User: A lone strand residue, a histidine, lies among the helices and loops that form this site on EIIBCA-Man from Bacillota. What makes a better minibinder against it?

The target sequence: MFEKNLILFLDKEYKDKKELLTDLSKAVDSKVTSSEDYEKAVKERENTISTFIGYETAIPHAKTDAVKNPFVAYAKLSHAIDWDGNGEMVKHIFMIGVPKESGSNLHMRIISELSKNIMRNAWRESFMNAASADEALAILKLIEKEVM

The starting binder, 82 residues long: MKDKIERLKKKFSKMLDAVVELSENIKKPSEIMKKVLDIFGDVKPELEESRDNPKEYKQYKALFNFILSETKEQIKEIEEKQ

Predicted structure:
Amino acid sequence: MFEKNLILFLDKEYKDKKELLTDLSKAVDSKVTSSEDYEKAVKERENTISTFIGYETAIPHAKTDAVKNPFVAYAKLSHAIDWDGNGEMVKHIFMIGVPKESGSNLHMRIISELSKNIMRNAWRESFMNAASADEALAILKLIEKEVM
Amino acid sequence: MKDKIERLKKKFSKMLDAVVELSENIKKPSEIMKKVLDIFGDVKPELEESRDNPKEYKQYKALFNFILSETKEQIKEIEEKQ
């Protein structure tokens, strides 16, 4: 589920979440049949109801035929984004893609396990202070079985 | 105060479990829907009591609203298949 090449430490200063989602959709090109179609789907879902969950974290996601294999991409931003224009800043993004035929429960299992661990102070502080993709991957691997 | 937040976290964990169960059992939604609504009704008052800690209130209010939004989408999908 978690892969090192989908763990991104991003230094770019993004204007808004839409610019970020464009870049993240390109970064997952190997997981989708069309980065443009996935980008459209994830932005459409985000526009319906914001995926901000607190703790400077958002979980943009899409269930779409554009996804070949289920994926979770993590991005840590050097420059937090005002995710919804209301002063709530986001530095941590878990972008999820699932195939349309995977059933509606796969992305919910991923969201649930991420949310549960983010609520744990020790896990959250350890993960969100990770300084490299290798460090972040090691921590995510500890909870990967709970997702599966 | 610490015990209060830890109880709230446990209730959110139960709420997330119920929503996952709903997503997995679209053929028998009525009993699971009642369970989900009961848990939302249990969590909401305790969340509102956390207002005297504004940072924690804002955090868990956002999570509550997100989980509620995902639940509404699942309900909508269930109703469309009926």

Reply: All structures and binding outcomes here come from computed models of the interface, not from measurement. The binder's first helix lies along the target's helical stretch from Asn105 to Asn121. Its third helix covers the target loop from Ile49 to Tyr55 and reaches that histidine, His61. Each mutant is compared with the template, meaning the best design so far.

User: What does aspartate in place of Glu77 do in the third helix?

Reply: Predicted binding is unchanged. Glu77 only grazes the target's Ser104, and the shorter aspartate has no lasting contact, so there seems little to lose. The starting design remains the template.

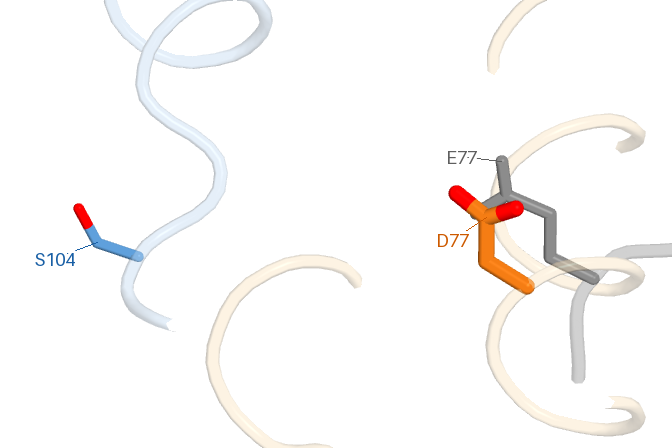
Aspartate (orange) in place of Glu77 (gray), with the target's Ser104 (blue). Dashes in these pictures mark polar contacts in a single prediction; the discussion ignores those that don't recur across predictions.

User: And asparagine in place of Gln59, earlier in that helix?

Reply: This replacement is predicted to strengthen binding, and it enters the template. Glutamine rests against the target's Gly54 and Tyr55, whereas asparagine stays against Tyr55 and hydrogen bonds to its backbone. The shorter amide may fit this loop better. Elsewhere, binder Ser23 gains a backbone hydrogen bond to target Asn105, while binder Lys9 loses its hydrogen bonds to Met119 and Asn121.

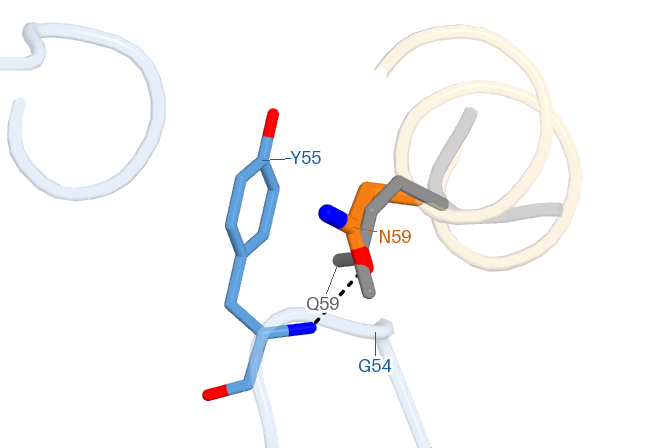
Asparagine in place of Gln59, beside target Gly54 and Tyr55.

User: What about glutamine in place of Phe66, midway along the third helix?

Reply: Predicted binding is reduced, so phenylalanine stays. Its ring nestles among target Thr51, Ile53, His61 and Ile111. Glutamine keeps the first two, reaches Ile59 and hydrogen bonds to Arg45, but loses His61 and Ile111. The polar bond apparently cannot make up for the ring's packing.

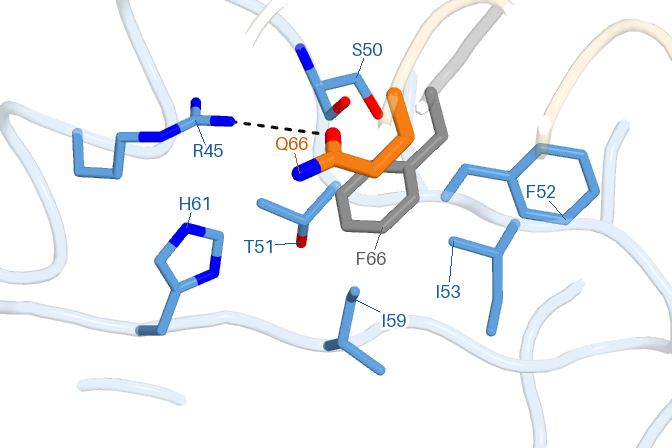
Glutamine in place of Phe66, with target Arg45, Thr51, Ile53, Ile59 and His61.

User: How does tyrosine in place of Lys58, in the same helix, fare?

Reply: Expected affinity is about the same, and the template keeps lysine. Its salt bridge with target Glu88 disappears and tyrosine finds no stable partner, suggesting that this charge pair contributes little.

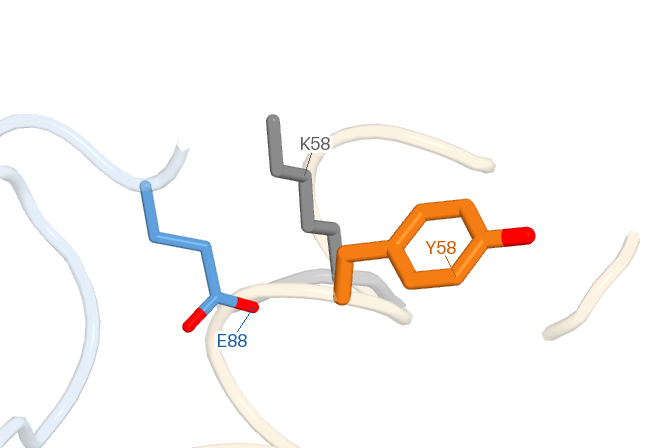
Tyrosine in place of Lys58, with target Glu88.

User: And methionine in place of Glu70, a turn beyond Phe66?

Reply: Predicted binding is unchanged, and glutamate stays. It forms a salt bridge with target Arg45 and a hydrogen bond with His61, and touches Met108. Methionine instead lies against His61, Met108 and Ile111, so nonpolar packing may roughly offset the lost polar bonds.

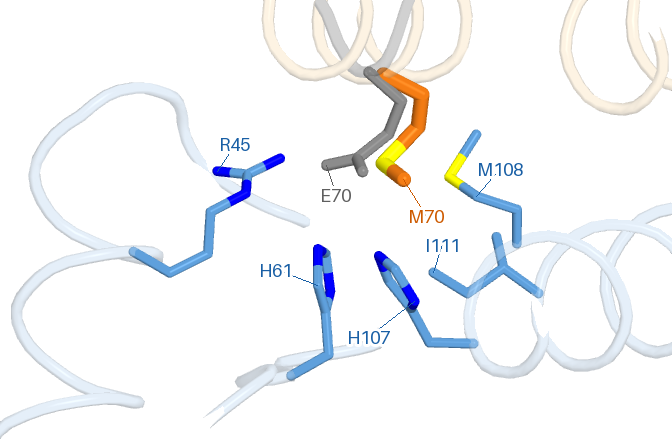
Methionine in place of Glu70, among target Arg45, His61, Met108 and Ile111.

User: What happens with aspartate in place of Lys28, in a binder loop?

Reply: The mutant is predicted to bind more tightly and becomes the template. Neither residue makes a steady target contact. Elsewhere, binder Leu63 gains target Ser115 and binder Phe66 gains Ile59, while binder Ser23 leaves Met108. These shifts do not clearly explain the gain.

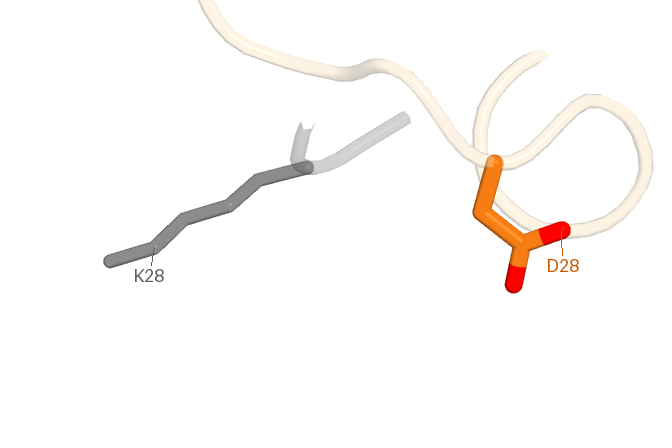
Aspartate in place of Lys28, with the earlier binder overlaid on the new pose and no target residue near enough to draw.

User: What about histidine in place of Phe66?

Reply: It is expected to reduce affinity and is not kept. Histidine preserves the contacts with target Thr51, Ile53 and Ile59 but loses His61 and Ile111. Its smaller, more polar ring probably fills this largely hydrophobic pocket less well.

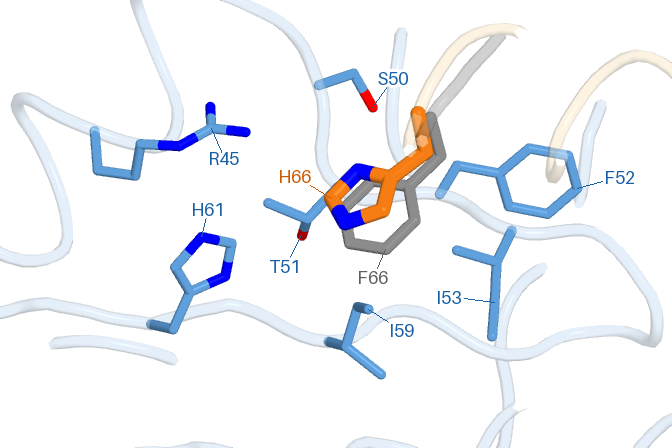
Histidine in place of Phe66, with target Thr51, Ile53, Ile59 and His61.

User: In the first helix, what does lysine in place of Leu16 do?

Reply: Predicted binding is greatly reduced, so leucine stays. It sits against Ser112, Ser115 and Lys116 on the target helix. The mutant has no reliably modelled pose, so its contacts are unknown, but burying a positive charge beside Lys116 would plausibly be costly.

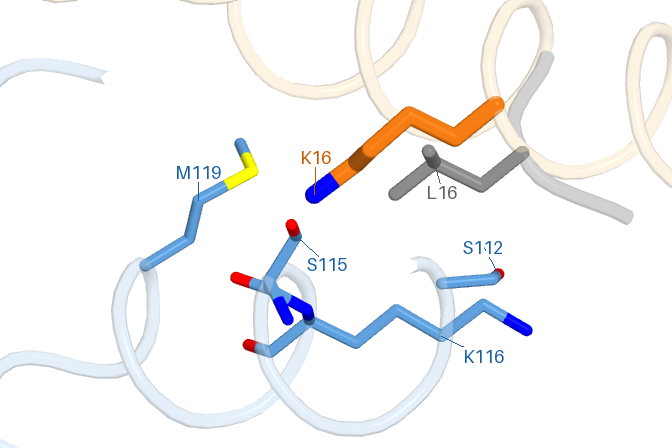
Lysine in place of Leu16, with target Ser112, Ser115, Lys116 and Met119.

User: And tryptophan in place of Gln74, late in the third helix?

Reply: Predicted affinity holds level, and the template is unaltered. Glutamine touches target Met108, while tryptophan touches Asn105. The larger side chain seems merely to exchange one peripheral contact for another.

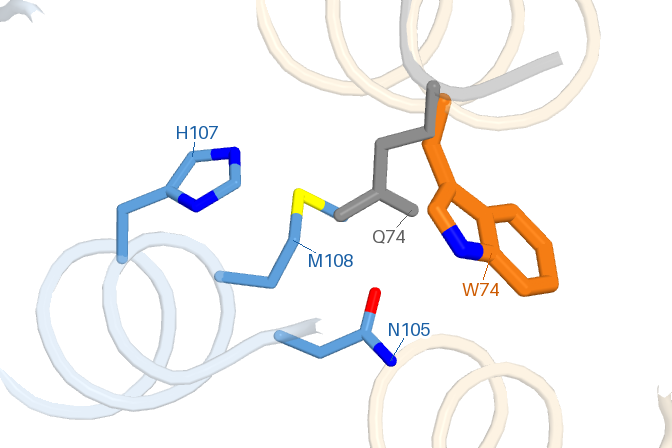
Tryptophan in place of Gln74, near target Asn105, His107 and Met108.

User: How about asparagine in place of Phe66?

Reply: This is predicted to weaken binding, and phenylalanine remains. Asparagine hydrogen bonds to target Arg45 and the backbone of Ser50 and Phe52, but of the ring's packing partners it retains only Thr51. Like glutamine and histidine, it loses His61 and Ile111, which suggests that spanning the pocket matters more than adding hydrogen bonds.

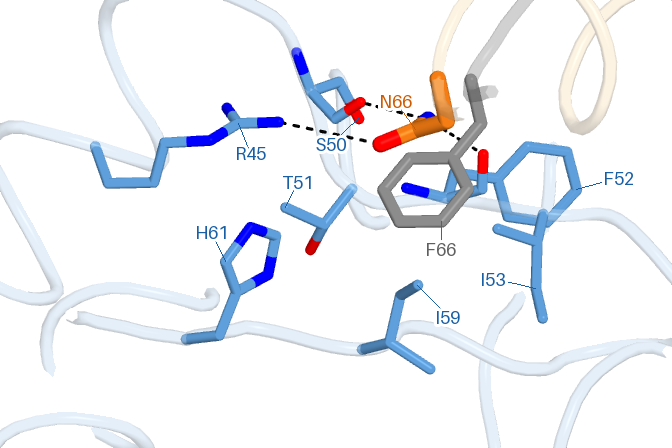
Asparagine in place of Phe66, with target Arg45, Ser50, Thr51, Phe52 and His61.

User: What follows from glutamate in place of Leu63, a turn before Phe66?

Reply: The mutant is predicted to bind far more weakly and is dropped. Leucine bridges Ile53 on the target's loop and Ser115 and Met119 on its helix. Glutamate holds only Met119, and its carboxylate is probably ill suited to such nonpolar neighbours.

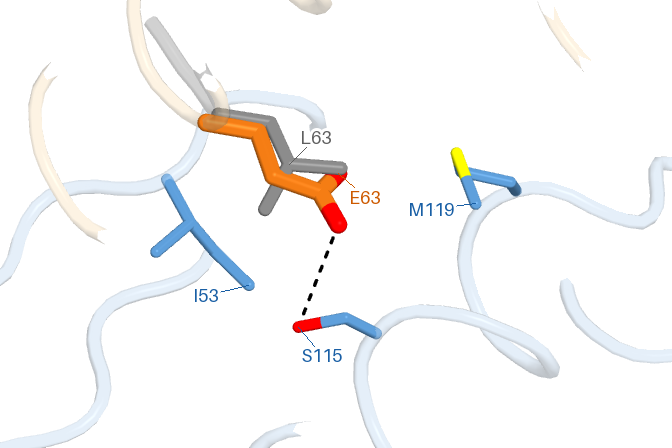
Glutamate in place of Leu63, with target Ile53, Ser115 and Met119.

User: And glutamate in place of Asn59?

Reply: Predicted binding is reduced, so asparagine is retained. Glutamate still hydrogen bonds to the backbone of target Tyr55, but its packing moves from Tyr55 to Gly54. Since glutamine also fares worse than asparagine, length may matter here, and the negative charge could add a penalty near target Glu56 and Glu88.

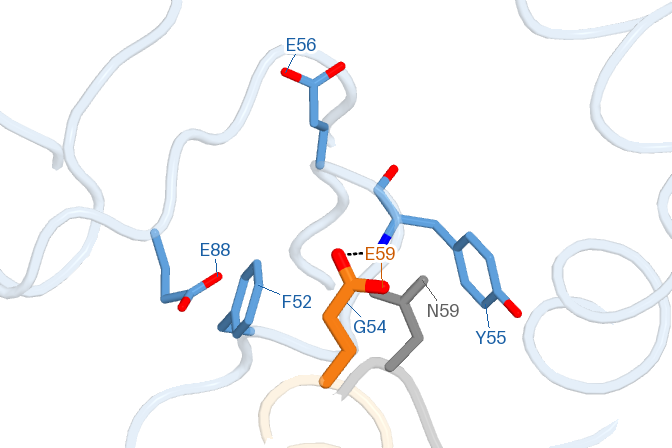
Glutamate in place of Asn59, with target Gly54, Tyr55, Glu56 and Glu88.

User: What does histidine in place of Leu16 do?

Reply: A large loss of affinity is expected, and leucine stays. No trustworthy pose emerges to compare with leucine's fit against target Ser112, Ser115 and Lys116. Together with the lysine mutant, this suggests a need for a nonpolar side chain of about leucine's shape.

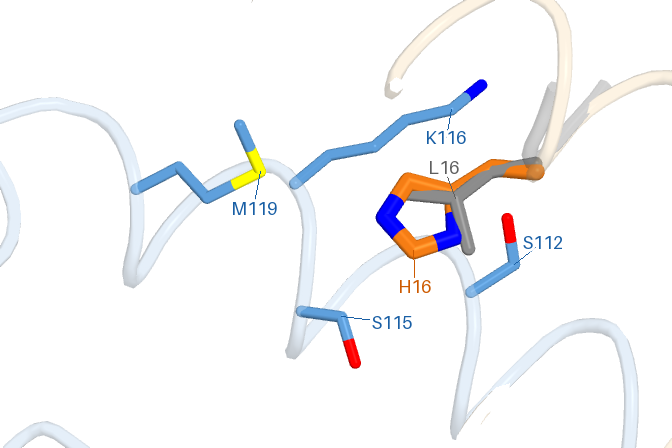
Histidine in place of Leu16, with target Ser112, Ser115, Lys116 and Met119.

User: What about tryptophan in place of Leu63?

Reply: The replacement is predicted to weaken binding, though less than glutamate does, and is not carried forward. Tryptophan keeps leucine's target partners, adds Tyr55 and Ile118, and hydrogen bonds to Ser115. Those added contacts do not explain the loss, although the bulky ring may be awkward to accommodate.

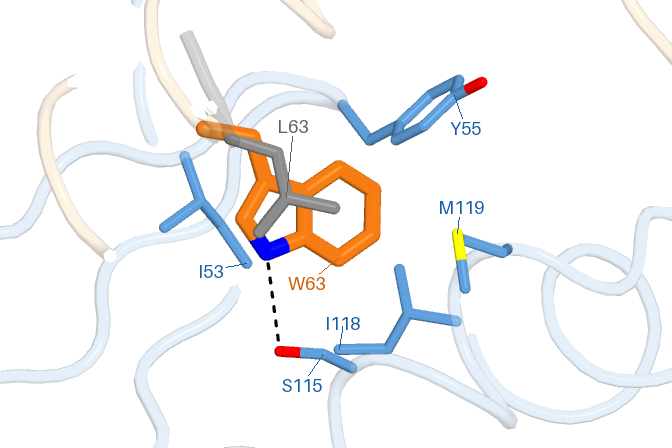
Tryptophan in place of Leu63, among target Ile53, Tyr55, Ser115, Ile118 and Met119.

User: And leucine in place of Val19, in the first helix?

Reply: This mutant is predicted to bind more weakly, so valine stays. Valine only brushes target Met108, while leucine settles against it. However, binder Tyr60, Ala62 and Leu63 lose their respective contacts with target Met119, Ile53 and Ser115. Extra bulk on the first helix may disturb how the third sits.

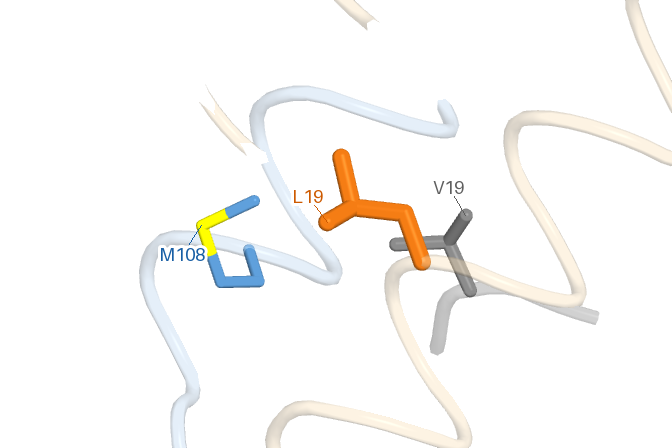
Leucine in place of Val19, beside target Met108.

User: How does leucine in place of Tyr60, in the third helix, fare?

Reply: It is expected to enhance affinity and joins the template. Both side chains lie against target Met119. With leucine, binder Lys9 regains hydrogen bonds to the Met119 backbone and Asn121, although it nears the like-charged Arg124 and some third-helix packing is lost. Leucine may fit more easily around Met119, but the cause is uncertain, since the same Lys9 bonds also return with tryptophan in place of Leu63.

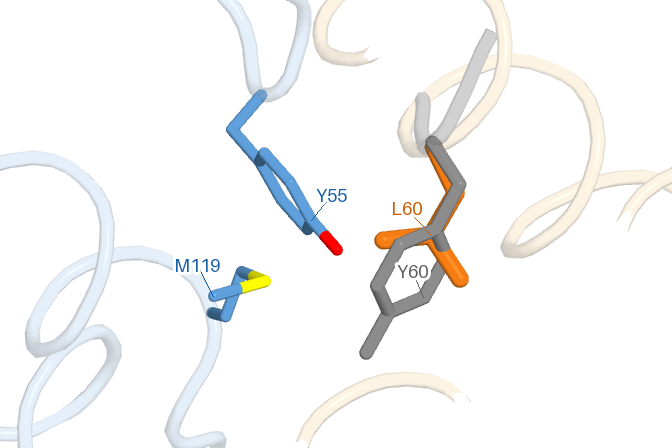
Leucine in place of Tyr60, with target Tyr55 and Met119.

User: Which design is best overall?

Reply: The one carrying aspartate in place of Lys28, asparagine in place of Gln59 and leucine in place of Tyr60. It is predicted to bind far more tightly than the starting design, with a confidently modelled interface.

Its sequence: MKDKIERLKKKFSKMLDAVVELSENIKDPSEIMKKVLDIFGDVKPELEESRDNPKEYKNLKALFNFILSETKEQIKEIEEKQ

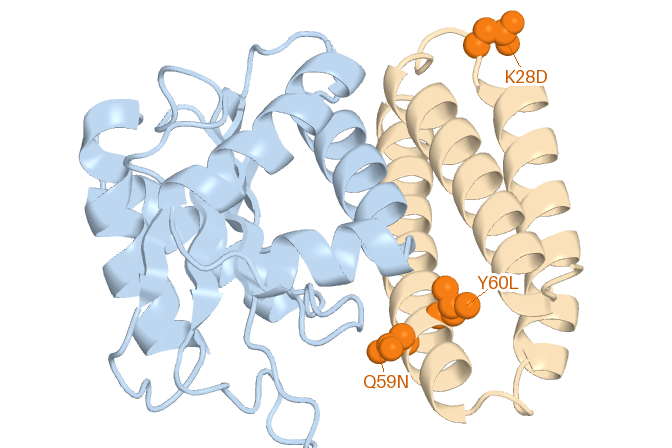
The final complex, with the target pale blue, the binder pale orange and the changed side chains Asp28, Asn59 and Leu60 as orange spheres.

User: So what does this target want from a binder?

Reply: The predictions favor a well-fitted hydrophobic core: binder Leu16 against the target helix at Ser112 to Lys116, Leu63 between target Ile53 and Met119, and Phe66 reaching from target Thr51 and Ile53 to His61 and Ile111. Around that core, they favor a short neutral amide at binder position 59 for the target's Tyr55 backbone, leucine at 60 beside target Met119 and, for unclear reasons, aspartate at 28.

Binder positions 58, 70, 74 and 77 tolerate the replacements tried, without predicted gain. The models disfavor polar or charged side chains at 16, 63 and 66, glutamate at 59, and extra bulk at 19 or 63, even where it brings new contacts.